The starting design is a 70-residue helical minibinder set against an OmpR/PhoB-type domain-containing protein from Ktedonobacteria. All structures and outcomes here come from computational prediction, and none has been tested experimentally.

Target: MNHIVSDRLCCGPHIVGYQIYHNDAFRYLQINGRLVKLSPTEYKLCIRLLRHFEWLQQFALYQREHPYSEAPNVYVSFEELRHGANLAERSHVTKHLSNANSKLRVHGISIICVNEYGYTLDFQRVSPIRTSA

Starting design: MDLEAEIEILLLKISQLKKIYKKNPKYSKEFKELYEELRGLRDNPEPSEEGLDEIRSKYRRLLRKARKKR

Predicted starting complex, target first:
């Protein structure tokens, strides 16, 4: 029974068509009921991007009431990601996020890089195979 | 999650891309036009998910092209 405590899930951002949870103890994401296992470094980077997206959502709701507020930066910079994951080089950020992207895109989540500015998440449609006639 | 929040986030993304590509008139103009299209959807008293999905598709296609040219 001692191992059950580590199964606590934290809610990710609320996005239409997505149920996102994460587990810090075991370094996985749960996306629409499916587990995505990440390396320690991939997990740190992905969580930073998810936290930033949650903050963007809160700002979007806040901006409706405060239209003159300064807009936040959509992208998490290479340096913030490198520092937060304790990586020696920016190329390590790129490699780890490329690997994470390969694991996430099959679940409708893409990690988008805009050179010199950094990374942001893009959530595609979740409807599995909607071939509409 | 409501449609209004998704629209606001996409507006933020497009607005920053307008700034990022300001020295490339082709992409800056295309992002500006997409921004105005999305504002039109936001201001519509009955915005639709289909309208937002169409704009998202244009956004992804445009961003993919712009990233390859930078």
């Amino acid at each position: 029974m001692n191992h059950i405590v580590s199964d606590r899930l934290c809610c990710g951002p609320h996005i239409v068509g997505y149920q996102i949870y994460h587990n810090d103890a075991f370094r996985y994401l749960q996306i629409n009921g499916r587990l995505v296992k990440l390396s320690p470094t991939e997990y740190k980077l992905c969580i930073r991007l998810l936290r930033h997206f949650e903050w963007l959502q809160q700002f979007a709701l806040y901006q409706r009431e405060h239209p003159y507020s300064e807009a936040p930066n959509v992208y998490v910079s290479f340096e913030e990601l490198r520092h937060g994951a304790n990586l020696a080089e920016r190329s390590h950020v790129t490699k780890h996020l490329s690997n994470a992207n390969s694991k996430l895109r099959v679940h409708g989540i893409s990690i988008i890089c805009v050179n010199e500015y950094g990374y942001t998440l893009d959530f595609q449609r979740v409807s599995p195979i909607r071939t509409s006639a | 999650m409501d449609l209004e929040a998704e629209i606001e986030i996409l507006l933020l993304k497009i607005s920053q891309l307008k700034k990022i590509y300001k020295k490339n008139p082709k992409y800056s103009k295309e992002f500006k036009e997409l921004y105005e299209e999305l504002r039109g959807l936001r201001d519509n008293p009955e915005p639709s998910e289909e309208g937002l999905d169409e704009i998202r598709s244009k956004y992804r296609r445009l961003l993919r092209k712009a990233r390859k040219k930078r």

Binder helix 1 lies across the target, with I9 against target F53 and Q57, L12 against target F59 and P72, and I20 against target V114 and Y117. Helix 3 adds salt bridges, from D53 to target R125 and from R60 to target D122. Each variant is compared with the parent sequence, the best design up to that point.

## I9E and K13P

Introduced together, I9E and K13P are predicted to impair binding severely. In the parent, I9 rests on target F53 and Q57, while K13 touches target V74 and hydrogen-bonds to the target L121 backbone. The variant cannot be placed reliably. Either a charge against a hydrophobic surface or a helix-breaking proline could be responsible.

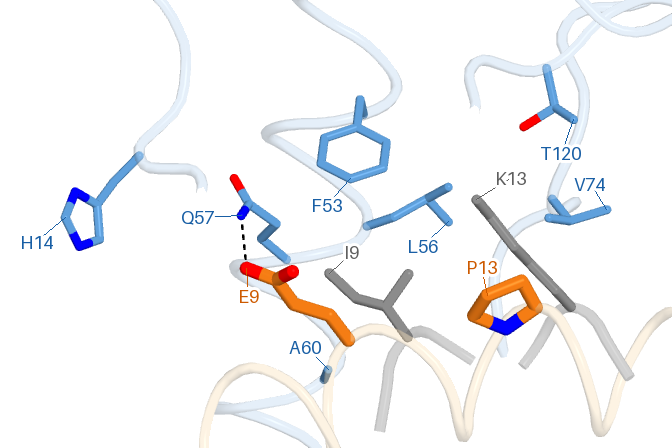
I9E and K13P near target F53, Q57 and V74, with old side chains gray, new ones orange and target residues blue. In every panel, a dashed line is a polar contact in that particular model; some don't hold up in repeat predictions, and the text doesn't count them.

## R70Y

Affinity following R70Y is predicted to be essentially unchanged. This terminal residue gives up a salt bridge with target E116 and only grazes target N115, while E49 pairs with target R125 elsewhere. The lost bridge seems dispensable or readily offset.

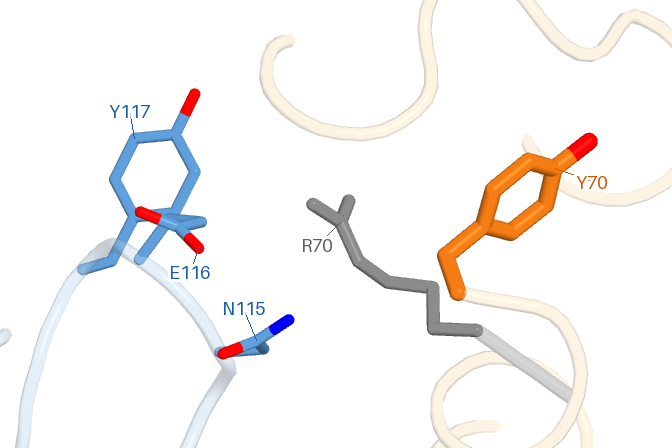
R70Y beside target N115, E116 and Y117.

## I20Q

Carrying I20Q, the design is expected to bind more weakly than its parent. Glutamine keeps contact with target Y117 and hydrogen-bonds to target E116 and the N115 backbone, but leaves target V114. The new bonds apparently do not repay the lost hydrophobic packing.

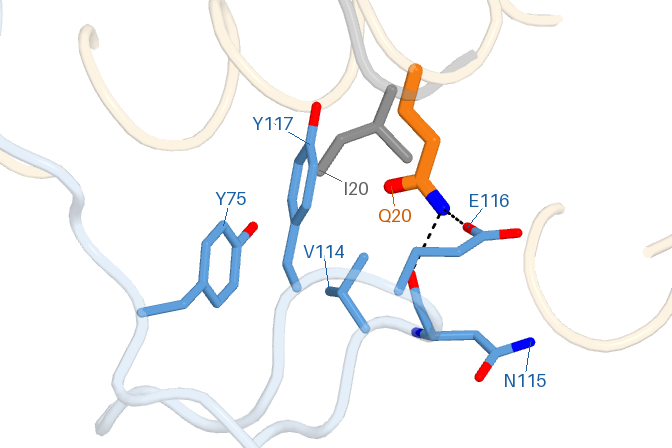
I20Q among target V114, N115, E116 and Y117.

## E6Q and L12Q

The pair E6Q and L12Q weakens computed affinity. Position 6 loosens its contact with target V16, and position 12 leaves target F59 and P72 for target A71. Removing leucine from a nonpolar patch is a plausible cause, though the mutations are not separated.

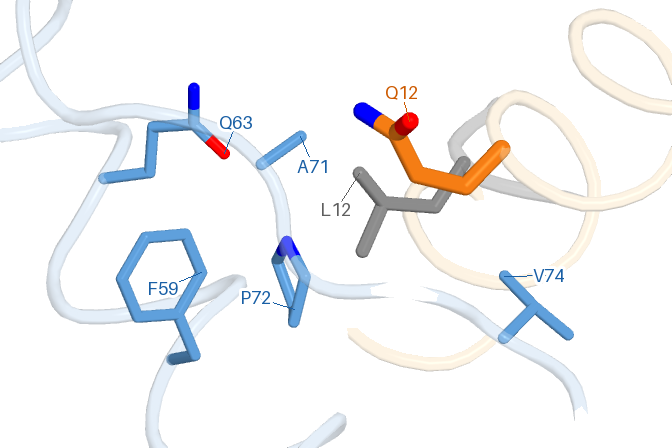
L12Q near target F59, A71 and P72.

## L12I and Q16Y

Placed in the parent, L12I and Q16Y impair modelled binding. Isoleucine contacts target A60 instead of F59 and P72. Tyrosine packs against target V74, Y75 and Y117 and hydrogen-bonds to target N73, but forfeits glutamine's bonds to the backbone of target P72 and V74. Either loss could outweigh the added aromatic contact.

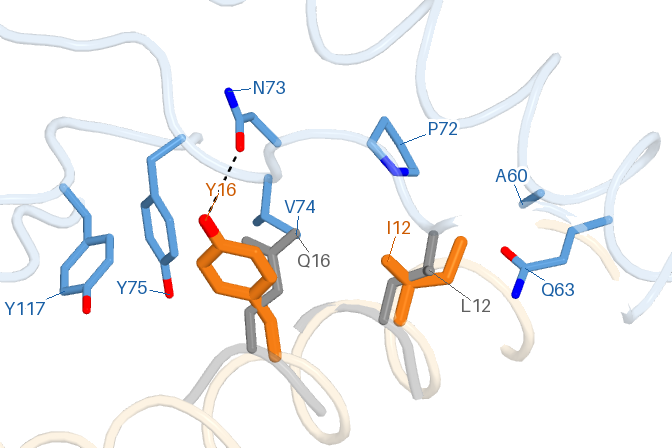
L12I and Q16Y with target A60, P72, N73, V74 and Y75.

## E4D and K13V

After E4D and K13V, predicted affinity is lower. The shorter aspartate loses its salt bridge with target R64. Valine still touches target V74 but has no polar group to bond with target L121. L12 also slips off target P72, and R67 off the target C113 backbone, suggesting a wider shift in fit.

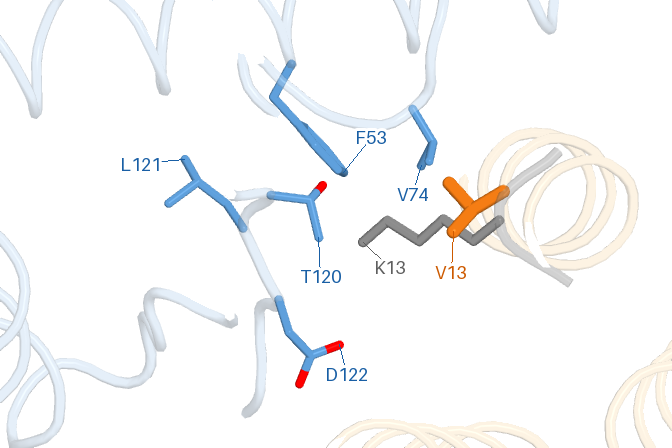
K13V near target V74, T120 and L121.

## Y59R

With Y59R, the design is probably a weaker binder, according to the prediction. Tyrosine only brushes target D122, whereas arginine forms a salt bridge with it, as K13 now does too. These gains do not explain the decline. Positive charge may be crowding an aspartate that R60 already serves.

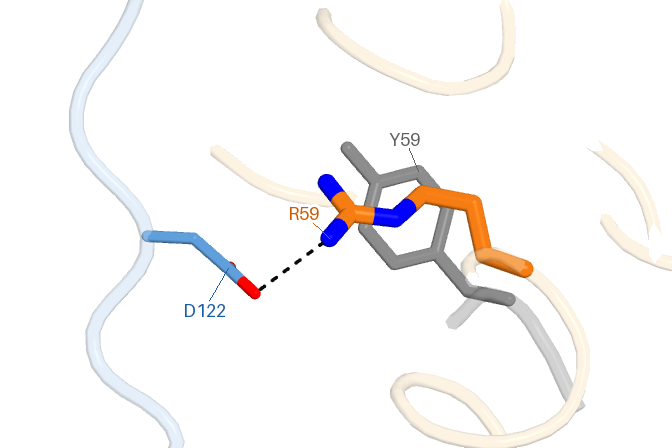
Y59R beside target D122.

## M1L

M1L leaves predicted affinity about where it was. Methionine skims target H14, and leucine skims target H14, V16 and Q57. Exchanging hydrophobic residues at this loosely held terminus seems to matter little.

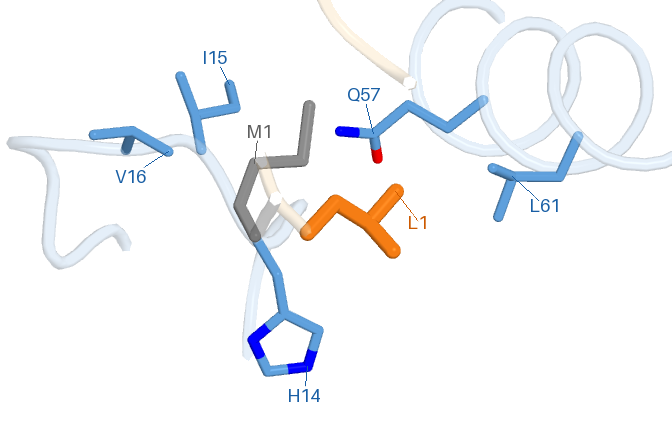
M1L near target H14, V16 and Q57.

## E8R and I9W

Combined, E8R and I9W are computed to impair binding sharply. The parent holds E8 against target A60 and I9 against target F53 and Q57, but the variant has no dependable binding pose. Tryptophan may be too bulky for the isoleucine's site, although this variant alone cannot exclude the charge reversal.

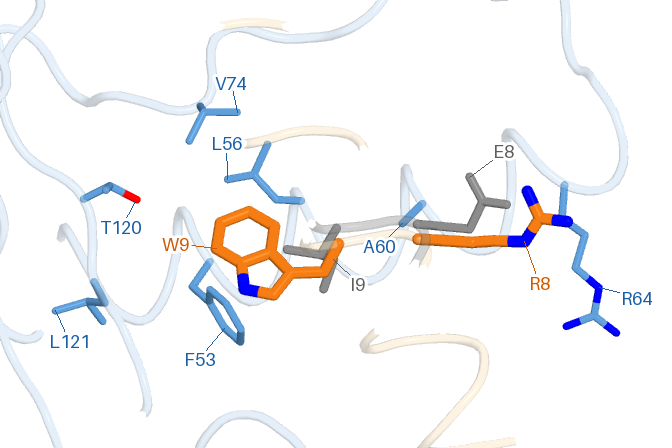
E8R and I9W near target F53, L56, A60 and R64.

## K13T

Affinity with K13T comes out lower in the prediction. Like valine, threonine keeps target V74 but loses the bond to target L121, and L12 and R67 lose the same contacts as before. With position 13 now isolated, the likely lesson is that a short, β-branched side chain cannot reach a polar partner here.

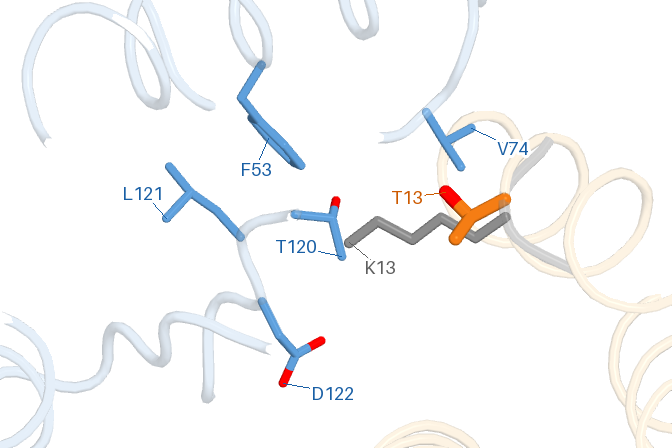
K13T near target V74, T120 and L121.

## A5T

Bearing A5T, the design is expected to bind more strongly than its parent. Alanine has only marginal contact with target A60 and L61. Threonine hydrogen-bonds to target R64, and M1 settles against target Q57, which may secure the start of helix 1. A5T enters the parent sequence.

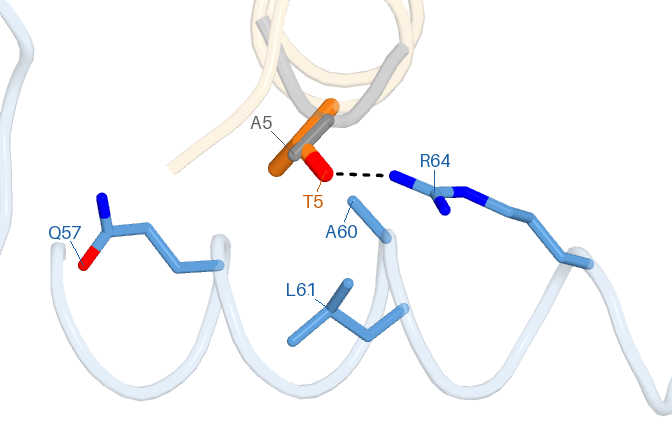
A5T among target Q57, A60, L61 and R64.

## E6K

E6K weakens predicted affinity. In the current parent, E6 forms a salt bridge with target R125, while lysine finds no lasting partner. E50 and R56 form new bridges, to target R125 and D122 respectively, but R60 loses its bond to the target F123 backbone. Reversing a charge beside the target's arginine probably accounts for the cost.

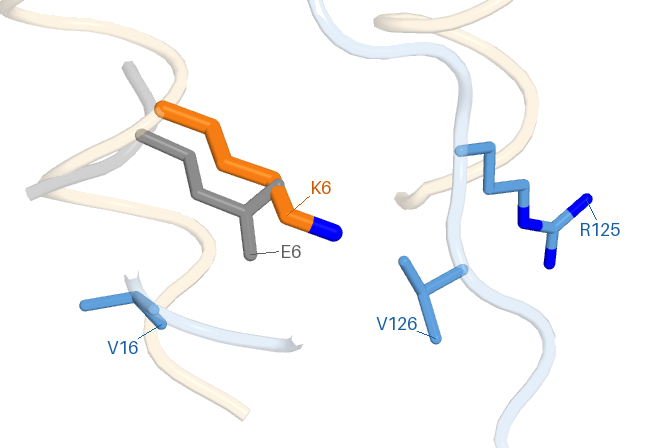
E6K near target V16 and R125.

## E8R and R70Q

Made together, E8R and R70Q boost modelled binding, and both are carried forward. Arginine keeps the contact with target A60, hydrogen-bonds to target Q63 and lies against target R64 despite their like charges. Position 70 goes from grazing target N115 to bonding with its backbone. The credit cannot be divided, but the result points to I9W as the likelier problem in the earlier pairing.

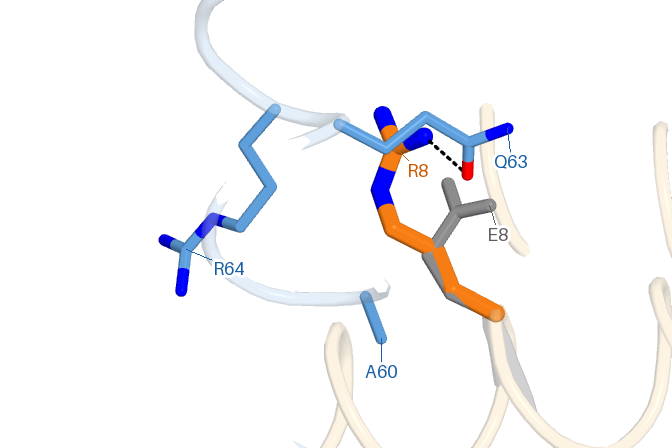
E8R with target A60, Q63 and R64.

## R8Q and R56Q

Following R8Q and R56Q, computed affinity is much the same. Glutamine at 8 preserves the contacts with target A60 and Q63, so positive charge seems unnecessary there. The mutations remove like-charge approaches to target R64 and R125 without evident benefit, and the parent stands.

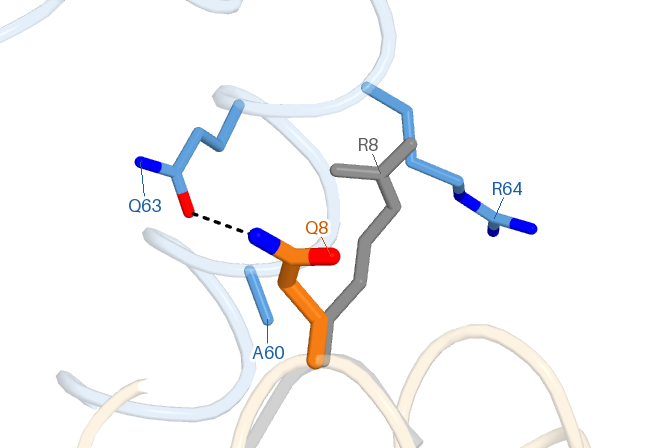
R8Q with target A60, Q63 and R64.

## K13H and K29R

Carrying K13H and K29R, the design is predicted to be a stronger binder, and it becomes the parent sequence. Histidine retains target V74 and trades the target L121 backbone bond for one to target T120, while Q16 gains packing against target V74. Neither residue at position 29, in helix 2, makes steady target contact. Histidine is thus the likelier contributor, though it is not tested alone.

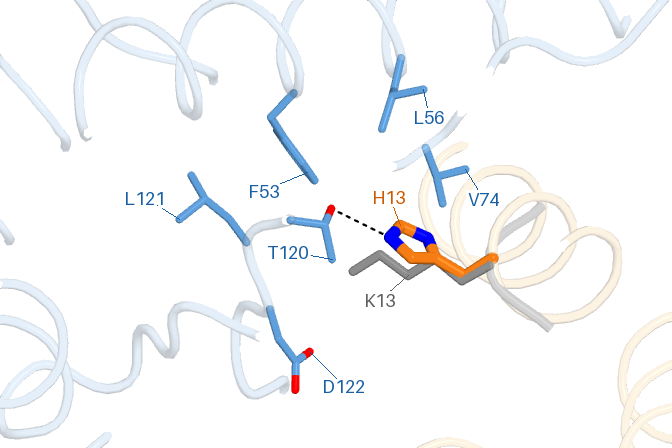
K13H near target V74, T120 and L121.

## D2A and L52F

D2A with L52F has no clear effect on predicted affinity. Alanine gives up a salt bridge with target R64 and just reaches target V16, while position 52 loses a faint contact with target R125. Both interactions appear peripheral.

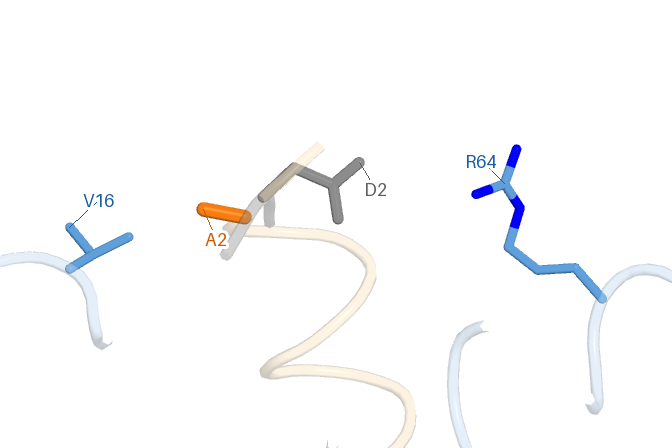
D2A near target V16 and R64.

## L52F

On its own, L52F does not appreciably alter modelled binding. Phenylalanine again makes no sustained contact where leucine brushed target R125. This suggests that the preceding pair conceals no large opposing effects.

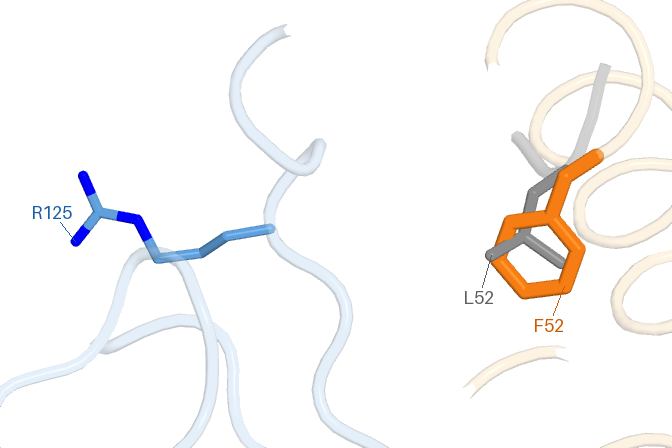
L52F near target R125.

## M1E and Y21H

With M1E and Y21H, affinity is computed to fall. Glutamate abandons methionine's packing against target I15 and Q57, and histidine loses a light touch on target V114. D2 also parts from target R64, and I20 from target Y75 and V114. Loosened hydrophobic contacts at both ends of helix 1 may explain the decline, but neither mutation is isolated.

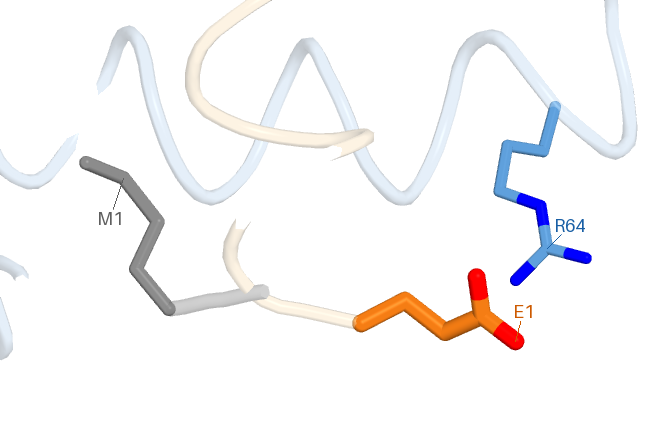
M1E near target R64, with the old binder laid onto the new pose.

## E4D and R56K

Given E4D and R56K, the design is expected to bind about as well as its parent. This time aspartate keeps the salt bridge with target R64, though not glutamate's packing, and lysine makes no steady contact where arginine approached target R125. The shorter acid appears tolerable in this setting. Neither mutation is retained.

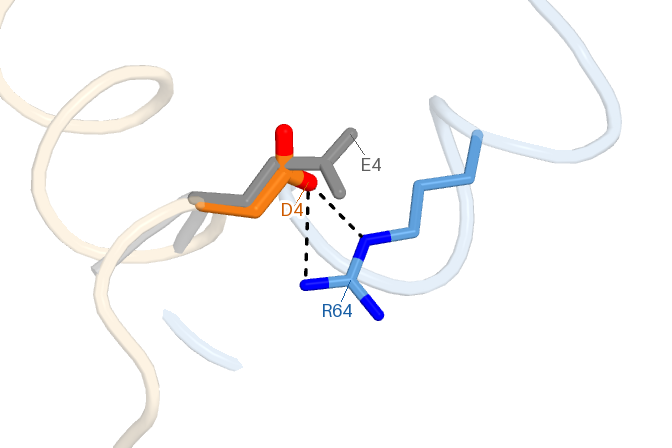
E4D beside target R64.

## The final design

The best design carries A5T, E8R, K13H, K29R and R70Q. It is predicted to bind far better than the start, with a confidently modelled interface, although the hydrogen bonds first seen for T5 and Q70 are not evident in it.

Final design: MDLETEIRILLLHISQLKKIYKKNPKYSREFKELYEELRGLRDNPEPSEEGLDEIRSKYRRLLRKARKKQ

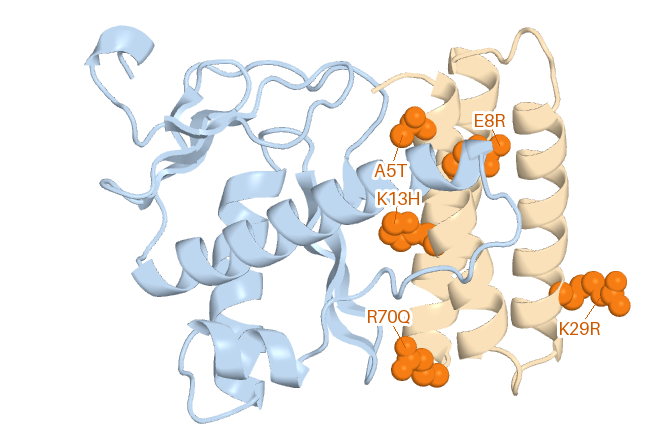
The final complex, with the target pale blue, the binder pale orange and side chains that differ from the start as orange spheres.

## What the target wants

The predictions favor aliphatic side chains along binder helix 1: I9 against target F53, L56 and Q57, L12 against target F59, and I20 against target Y75, V114 and Y117. Between them, they favor polar groups that reach a partner, with arginine or glutamine at 8 for target Q63, histidine at 13 for target T120, and glutamine at 16 for target N73 and the V74 backbone. Threonine is preferred to alanine at 5.

Around this core, acids at 4 and 6 complement target R64 and R125. On helix 3, E49 and D53 also meet target R125, R60 pairs with target D122, and R67 bonds to the target C113 backbone, though these positions are not varied. Positions 2, 52 and 56 appear tolerant.

The predictions disfavor threonine or valine at 13, glutamine at 20, lysine at 6 and arginine at 59. Paired mutations also caution against charge or bulk at 9, proline at 13, replacing L12 or Q16, and making positions 1 and 21 more polar. Extra hydrogen bonds or salt bridges do not ensure better predicted binding, especially when they cost hydrophobic packing.